Researcher: The target is a bacterial DUF4406 domain-containing protein: MGGCKIKERIYISGAITGTFDYIDRFAKAQKRLEEQGYSVINPVSVNSAMPNDTSYEEYMEMAFTMLGMCGSIYMLSGWEKSCGANREYGYALAKDKIIIMEEAE

The starting antibody Fv, numbered sequentially along each chain, is: VH: EVQLVESGGGLVQPGGSLRLSCAASGFTSRFAIIHWVRQAPGKGLEWVSAIDGFEDSTYYADSVKGRFTISRDNSKNTLYLQMNSLRAEDTAVYYCARQTIVSPYRYLTDWVWGQGTLVTVSS VL: DIQMTQSPSSLSASVGDRVTITCQASQDISDYLNWYQQKPGKAPKLLIYDADYLQTGVPSRFSGSGSGTDFTFTISSLQPEDIATYYCQQYYGYPRTFGQGTKVEIK

This is the structural model for those sequences.
């Protein structure tokens, strides 16, 4: 046996503040990506465990660490309105991550 | 285990006001979304309102816009639904519901519902 | 608003029967659809999310299918404890809306 294959790891980026359906959209994206064979980091599920006094900059520091572990980023439709998602997108560009866009429907 | 308890329901005349409360035990995550859903007697479910845990962004069904206001008091771990200009068609059991992601099942949404509080709008 | 039309409004079936409920959206909602079960005097319980995915802890006799505008909910072998009203719900857009409900009874 030649060796273990490691699934491509992907980070989900998208709007959270100002949307009441973000839980469902991130969860749906994760499930779809896992069905395609990805190892998924979902920041909503990770960040949900943090104390409520966690600062925006602390969340962003965690996000860059998690994204740094991934070869790919998945941008949810509507991400352009999110400051955090734009920062993650810029990081992904600077680090030559594979960028995958959710199709708007 | 998180529990939600609604209160503040009762009998009110048309044009009146009522404030519902939804108190959460063990509710700590700002990533939860809290919803109000109502059910008229013998009828189906109707989504009413939601609030997120960040900028307190609020969302309303068209049937209640301008009359109902959802709000949060995190110091008391409580949500409120202020209902003004009440009409007979607002008569319903009002549920609050908390939506979150279930850890370690990171892709499953989880919903916790209260037992409901009855609002009757009648002369 | 996106209107959700359920069919039938009620049904009676025997234990062991296959039960099918349909839900039609007034516009394409992709697979942004949930199915809920509500027993008398109780709050709704989520059974199926994303049109066809079973919530953890829900018996495998429950299933869902569909995408776009036409959705189906199936109980493969009706059990006495399945007496309830079933609702579809879309979360594609504002406001989230429910179907009118389907009351399921045992003959």
């Amino acid at each position: 046996m030649g060796g273990c294959k490691i699934k491509e790891r992907i980070y989900i980026s998208g709007a959270i503040t100002g949307t009441f359906d973000y839980i469902d959209r991130f969860a749906k994206a994760q499930k779809r990506l896992e069905e395609q064979g990805y190892s998924v980091i979902n920041p909503v599920s990770v960040n949900s465990a943090m104390p409520n006094d966690t600062s925006y900059e602390e969340y962003m520091e965690m996000a860059f660490t998690m994204l740094g572990m991934c070869g790919s980023i998945y941008m949810l439709s509507g991400w352009e309105k999110s400051c955090g998602a734009n920062r993650e997108y810029g990081y992904a560009l600077a680090k030559d991550k594979i960028i995958i866009m959710e199709e708007a429907e | 285990e998180v529990q939600l308890v609604e209160s503040g329901g009762g009998l009110v005349q048309p044009g009146g006001s009522l404030r519902l409360s939804c108190a959460a035990s063990g509710f700590t995550s700002r990533f939860a979304i809290i919803h109000w859903v109502r059910q008229a007697p013998g009828k189906g479910l109707e989504w009413v309102s939601a609030i997120d845990g960040f900028e307190d962004s609020t969302y309303y069904a068209d049937s209640v816009k301008g009359r109902f206001t959802i709000s949060r008091d995190n110091s008391k771990n409580t949500l409120y639904l202020q209902m003004n200009s009440l009409r007979a068609e607002d008569t319903a059991v009002y549920y609050c519901a908390r939506q979150t992601i279930v850890s370690p099942y990171r892709y499953l949404t989880d919903w916790v519902w209260g037992q409901g509080t009855l609002v009757t709008v009648s002369s | 608003d996106i209107q959700m039309t359920q069919s039938p409004s009620s049904l009676s079936a025997s234990v062991g029967d296959r039960v099918t409920i349909t839900c039609q959206a007034s516009q394409d909602i992709s697979d942004y659809l949930n199915w809920y079960q509500q027993k008398p005097g109780k709050a709704p319980k989520l059974l199926i999310y994303d049109a066809d995915y079973l919530q953890t802890g829900v018996p495998s006799r429950f299933s869902g299918s569909g995408s776009g505008t036409d959705f189906t909910f199936t109980i493969s072998s009706l059990q006495p404890e399945d007496i309830a009203t079933y609702y579809c719900q879309q979360y594609y857009g504002y406001p989230r809306t429910f179907g009118q409900g389907t009351k399921v009874e045992i003959k």

Modeller: All structures and binding changes here are computed predictions, not experimental observations.

Researcher: What does D to N at position 31 of VL do?

Modeller: It is predicted to destabilize the complex greatly. In CDR-L1, D31 forms salt bridges with target K28 and R32. Asparagine has a similar shape but no charge, so losing those pairings is the likely cause, although the variant has no reliable pose to inspect.

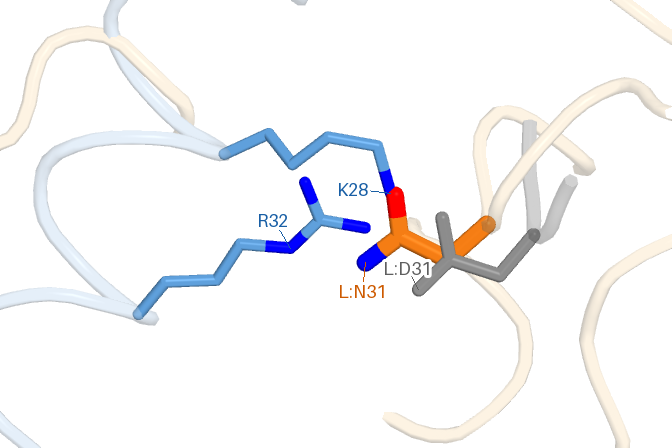
VL D to N at position 31 near target K28 and R32, with the old side chain gray, the new one orange and target residues blue. Each close-up shows one of several predicted models, with close polar atoms joined by dashes; the description keeps to bonds found in a majority of the models.

Researcher: And next door, Y to H at position 32 of VL?

Modeller: That ranks far worse than the parent. Y32 lies against target R25 and K28. The smaller, more polar histidine may cover those long side chains less well, but the model cannot place this variant with confidence.

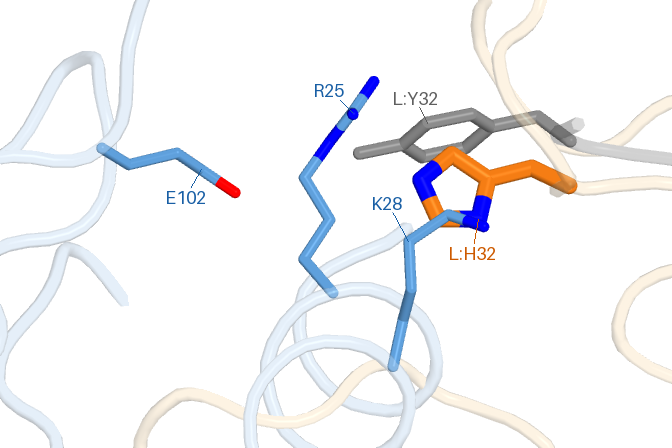
VL Y to H at position 32, with target R25, K28 and E102.

Researcher: Suppose VH takes T to M at position 100 and R to T at position 106, while VL takes Y to R at position 53.

Modeller: The combination is computed to be highly unfavorable, and the pose shifts. In CDR-H3, T100 only grazes target I23, and M100 makes no lasting contact. T106 gives up the salt bridge between R106 and target E34. In CDR-L2, Y53 packs against target K31 and hydrogen-bonds to E35, whereas R53 has just a salt bridge to E35. No single substitution can be blamed.

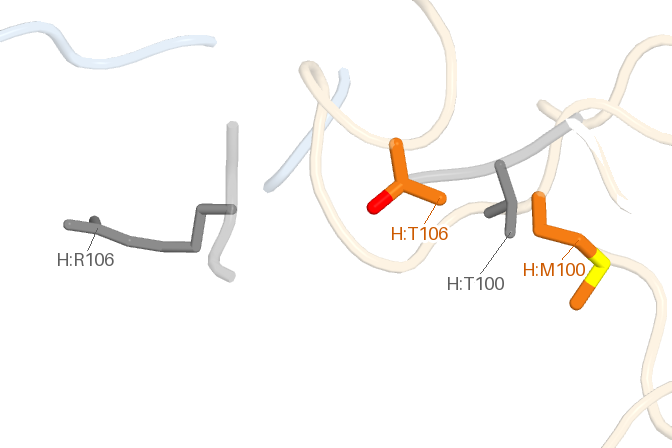
VH R to T at position 106 and T to M at position 100.

Researcher: What about R to S at position 96 of VL?

Modeller: By the model, this variant is much less likely to bind, and its pose is uncertain. R96 in CDR-L3 pairs with target D24, and a short, neutral serine presumably cannot replace that salt bridge.

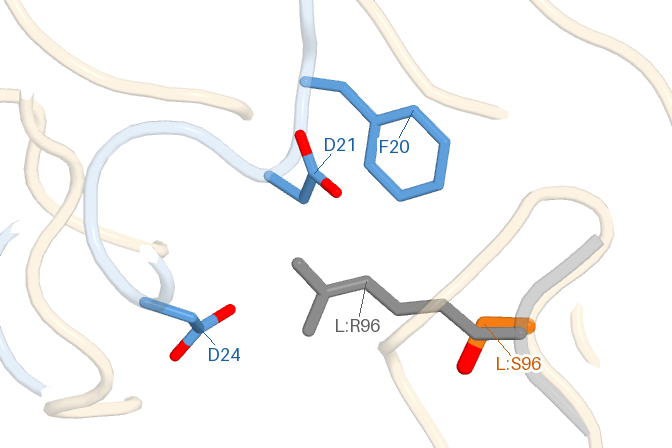
VL R to S at position 96, with target F20, D21 and D24.

Researcher: Take S to Q at position 29 and T to N at position 109 of VH, with Y to D at position 53 of VL.

Modeller: Together they rank far worse, with no dependable pose. In the parent, VH S29 hydrogen-bonds to the backbone of target S48, and VH T109 rests on target I23. Aspartate at VL 53 would remove the ring and could repel target E35, but its effect is not isolated.

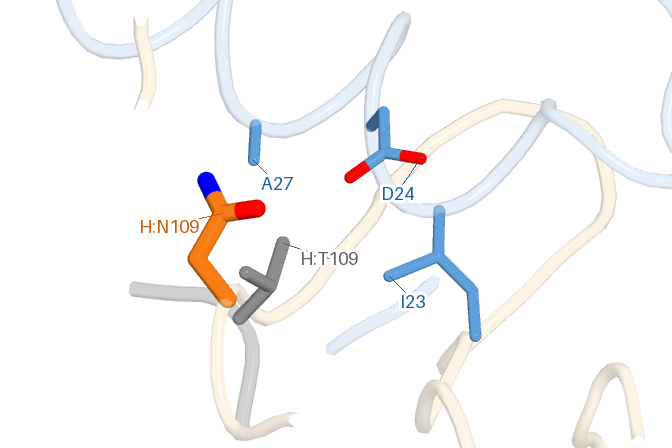
VH T to N at position 109, with target I23, D24 and A27.

Researcher: How does Y to K at position 53 of VL fare alone?

Modeller: It is computed to be unfavorable. Lysine loses the tyrosine's contacts with target K31 and E35 and finds no steady replacement. Elsewhere, VH F31 and E55 gain packing, but VH I33, Q99 and T109 lose some on target Y22 or I23, and VL D31 comes near the like-charged target E35. Every variant replacing Y53 ranks lower, which suggests that its ring and hydroxyl suit this helix better than a charge.

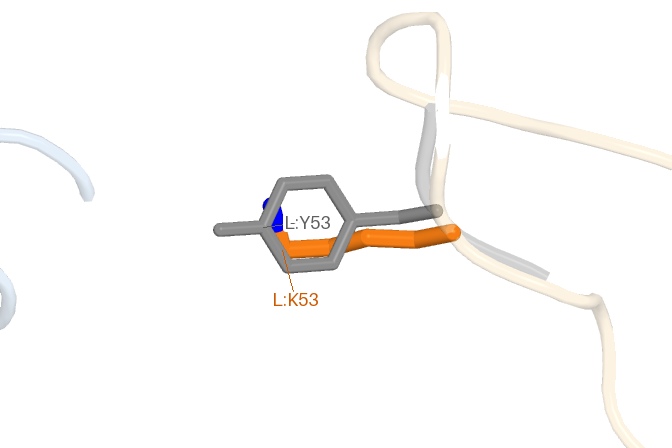
VL Y to K at position 53.

Researcher: What happens with P to G at position 104 of VH?

Modeller: This is predicted to stabilize the complex, so the variant becomes the parent. Neither residue touches the target consistently, and the contacts do not explain the gain. Glycine may let CDR-H3 adopt a shape that proline restricts.

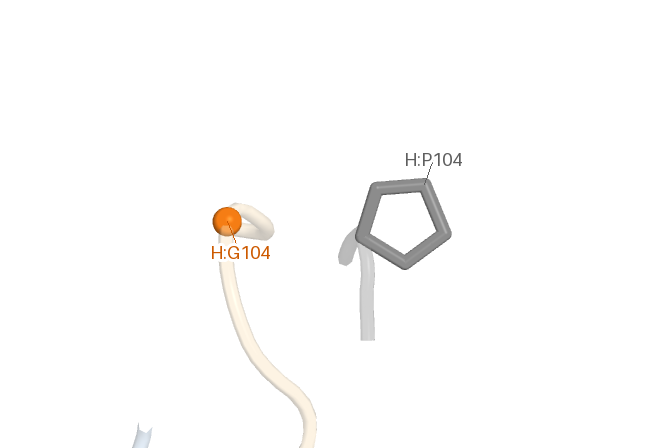
VH P to G at position 104.

Researcher: On that parent, consider R to L at position 30, I to F at position 33 and Y to D at position 105, all in VH.

Modeller: That set ranks far worse. L30 keeps its own backbone hydrogen bond and packing with target N52, but loses the arginine's hydrogen bonds to the backbone of target N52 and T54, and its packing on target Y59. F33 meets target F20, Y22 and I23, as isoleucine does, while D105 drops a faint contact with target Q30. Despite a few gains elsewhere, VH F27, F31 and A50 each lose an interaction. The missing arginine bonds are one plausible cause.

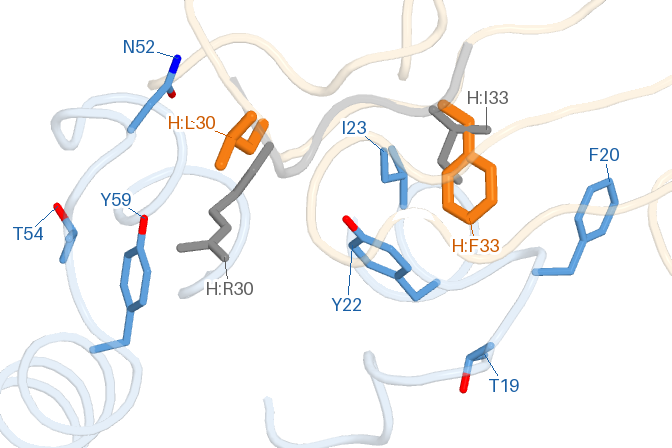
VH I to F at position 33 and R to L at position 30, with target F20, Y22, I23, N52, T54 and Y59.

Researcher: Staying in CDR-H1, what about F to M at position 27, S to A at position 29 and F to Y at position 31?

Modeller: The prediction is a strongly destabilized complex. M27 loses the packing on target N52, and A29 has no hydroxyl to bond to the backbone of target S48. Y31 stays among target I16, V44, N47, S48 and Y59, adding packing on Y22 and a hydrogen bond to N47, but losing the backbone bond to Y22. Their separate contributions are unclear.

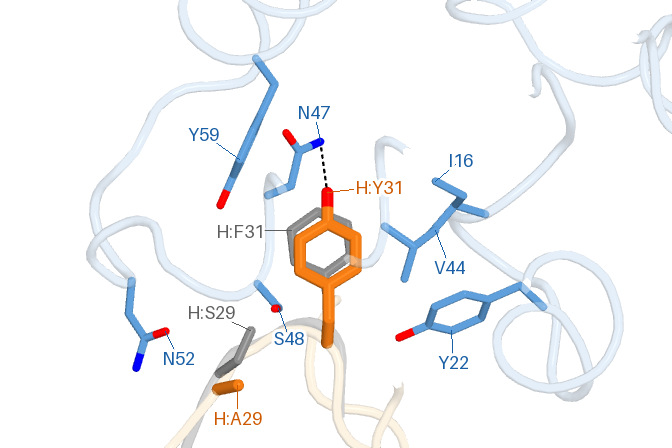
VH F to Y at position 31 and S to A at position 29, with target Y22, N47, S48 and N52.

Researcher: And S to Y at position 29 of VH, with D to G at position 31 and Y to E at position 92 of VL?

Modeller: Binding is much less likely, by the model. VH Y29 leaves target S48 and only brushes N52, while VH F27, T28 and R30 each lose a contact with N52. VL G31 gives up the salt bridge to target K28. VL E92 forms one, plus a backbone hydrogen bond, where tyrosine hardly reaches the target, but this apparently cannot offset the losses.

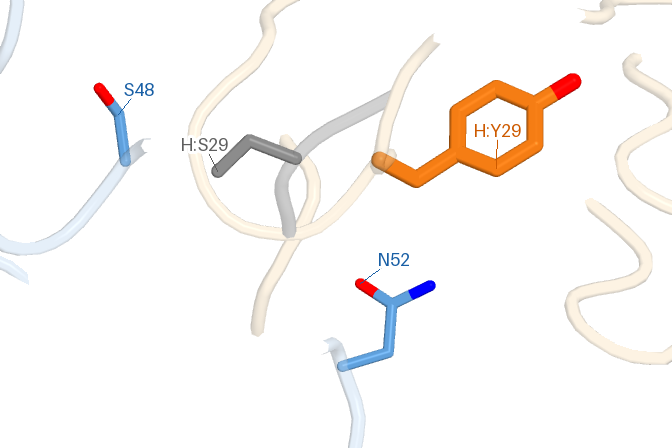
VH S to Y at position 29, with target S48 and N52.

Researcher: What does I to V at position 33 of VH do?

Modeller: It ranks worse. Valine still meets target Y22 and I23 but no longer F20. Being one carbon shorter, it probably leaves this hydrophobic patch incompletely covered.

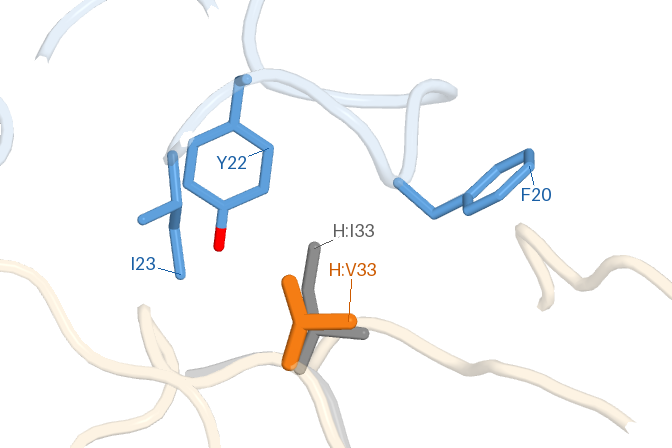
VH I to V at position 33, with target F20, Y22 and I23.

Researcher: And F to Y at position 31 of VH by itself?

Modeller: The substitution is computed to be unfavorable, though less so than the triple containing it. Tyrosine keeps all the phenylalanine's contacts, adding packing on target Y22 and a hydrogen bond to target N47. The contacts therefore do not explain the drop; perhaps the hydroxyl is costly to bury.

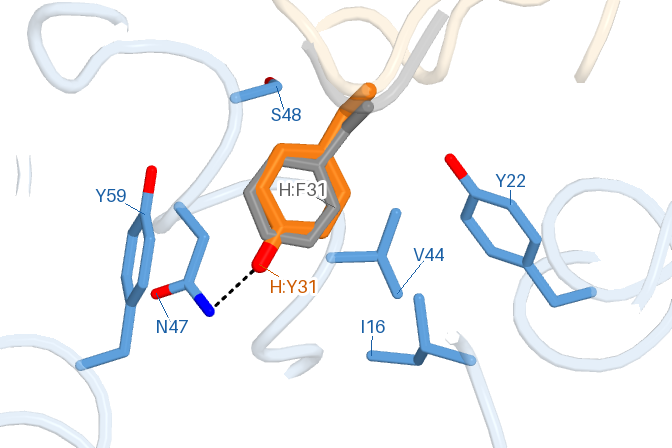
VH F to Y at position 31, with target I16, Y22, V44, N47, S48 and Y59.

Researcher: What about I to P at position 51 of VH?

Modeller: The variant ranks far worse and has no trustworthy pose. I51 only skims target F20, so proline more plausibly does its harm by distorting the backbone at the start of CDR-H2.

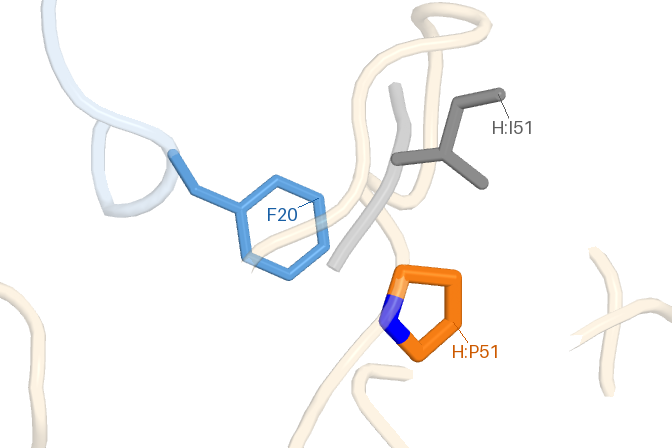
VH I to P at position 51, with target F20.

Researcher: Take A to G at position 32 and F to Y at position 54 of VH, plus Y to V at position 91 of VL.

Modeller: These are computed to be very unfavorable together. VH G32 gains a backbone hydrogen bond to target Y22 as VH F31 loses its own. VH Y54 keeps target I16 but loses T17. VL V91 scarcely reaches target D24, whereas tyrosine packs against both D24 and K28. VH F27 and R30 lose packing too, so the cost may be shared.

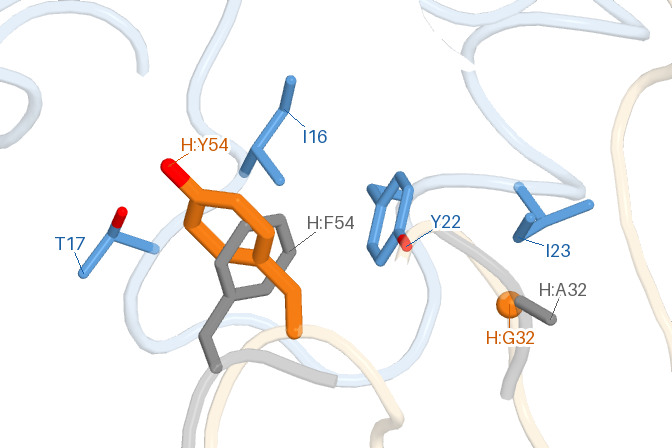
VH F to Y at position 54 and A to G at position 32, with target I16, T17, Y22 and I23.

Researcher: What if VH takes only A to F at position 32?

Modeller: Severe destabilization of the complex is predicted. Alanine lightly touches target Y22 and I23. A bulky ring may crowd CDR-H1, though the pose is too uncertain to confirm that.

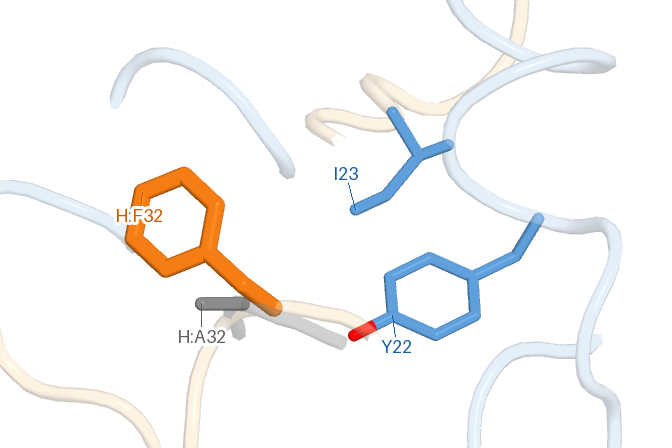
VH A to F at position 32, with target Y22 and I23.

Researcher: How about S to L at position 57, Q to Y at position 99 and S to G at position 103, all in VH?

Modeller: This variant is more likely to bind, by the model, and all three substitutions carry forward. In CDR-H2, serine touches only target F20, while leucine covers G18, T19 and F20. In CDR-H3, Y99 keeps the packing on target I23 and the hydrogen bond to D24, and also packs against D24. G103 gives up a marginal contact with target S45. Broader packing may explain the gain, but none of the three is assessed alone.

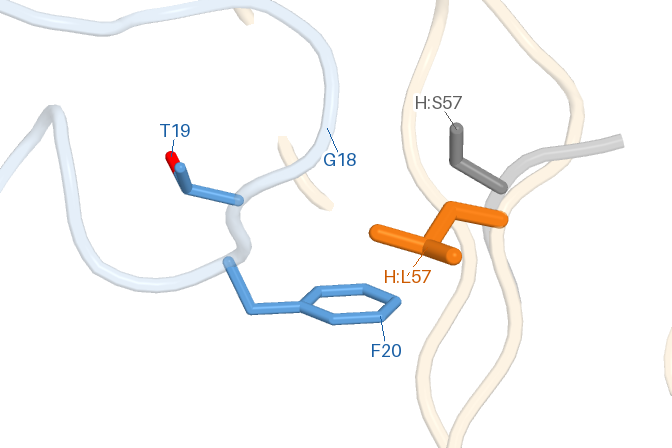
VH S to L at position 57, with target G18, T19 and F20.

Researcher: Which design is best overall?

Modeller: That last one, combining VH L57, Y99, G103 and G104. It ranks far better than the start, with a confidently predicted interface: VH: EVQLVESGGGLVQPGGSLRLSCAASGFTSRFAIIHWVRQAPGKGLEWVSAIDGFEDLTYYADSVKGRFTISRDNSKNTLYLQMNSLRAEDTAVYYCARYTIVGGYRYLTDWVWGQGTLVTVSS VL: DIQMTQSPSSLSASVGDRVTITCQASQDISDYLNWYQQKPGKAPKLLIYDADYLQTGVPSRFSGSGSGTDFTFTISSLQPEDIATYYCQQYYGYPRTFGQGTKVEIK

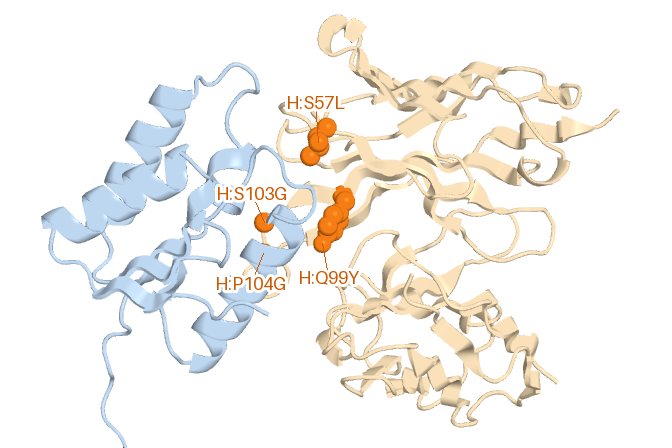
The final complex, with the target pale blue, the binder pale orange and side chains differing from the start as orange spheres.

Researcher: So what does this target want from a binder?

Modeller: The predictions favor hydrophobic cover from target I16 to I23: phenylalanine at VH 31, isoleucine at VH 33 and, as a package with G103, leucine at VH 57 and tyrosine at VH 99. They favor opposite charges, with VL D31 facing target K28 and VL R96 facing target D24, alongside tyrosines at VL 32 and 53. Glycine suits VH 104. VH S29 and R30 seem worth keeping for their hydrogen bonds to the target backbone, although that evidence comes only from combinations.

They argue against neutralizing those salt bridges, putting a charge at VL 53, adding a hydroxyl at VH 31, shortening VH 33, or placing a bulky ring at VH 32 or proline at VH 51.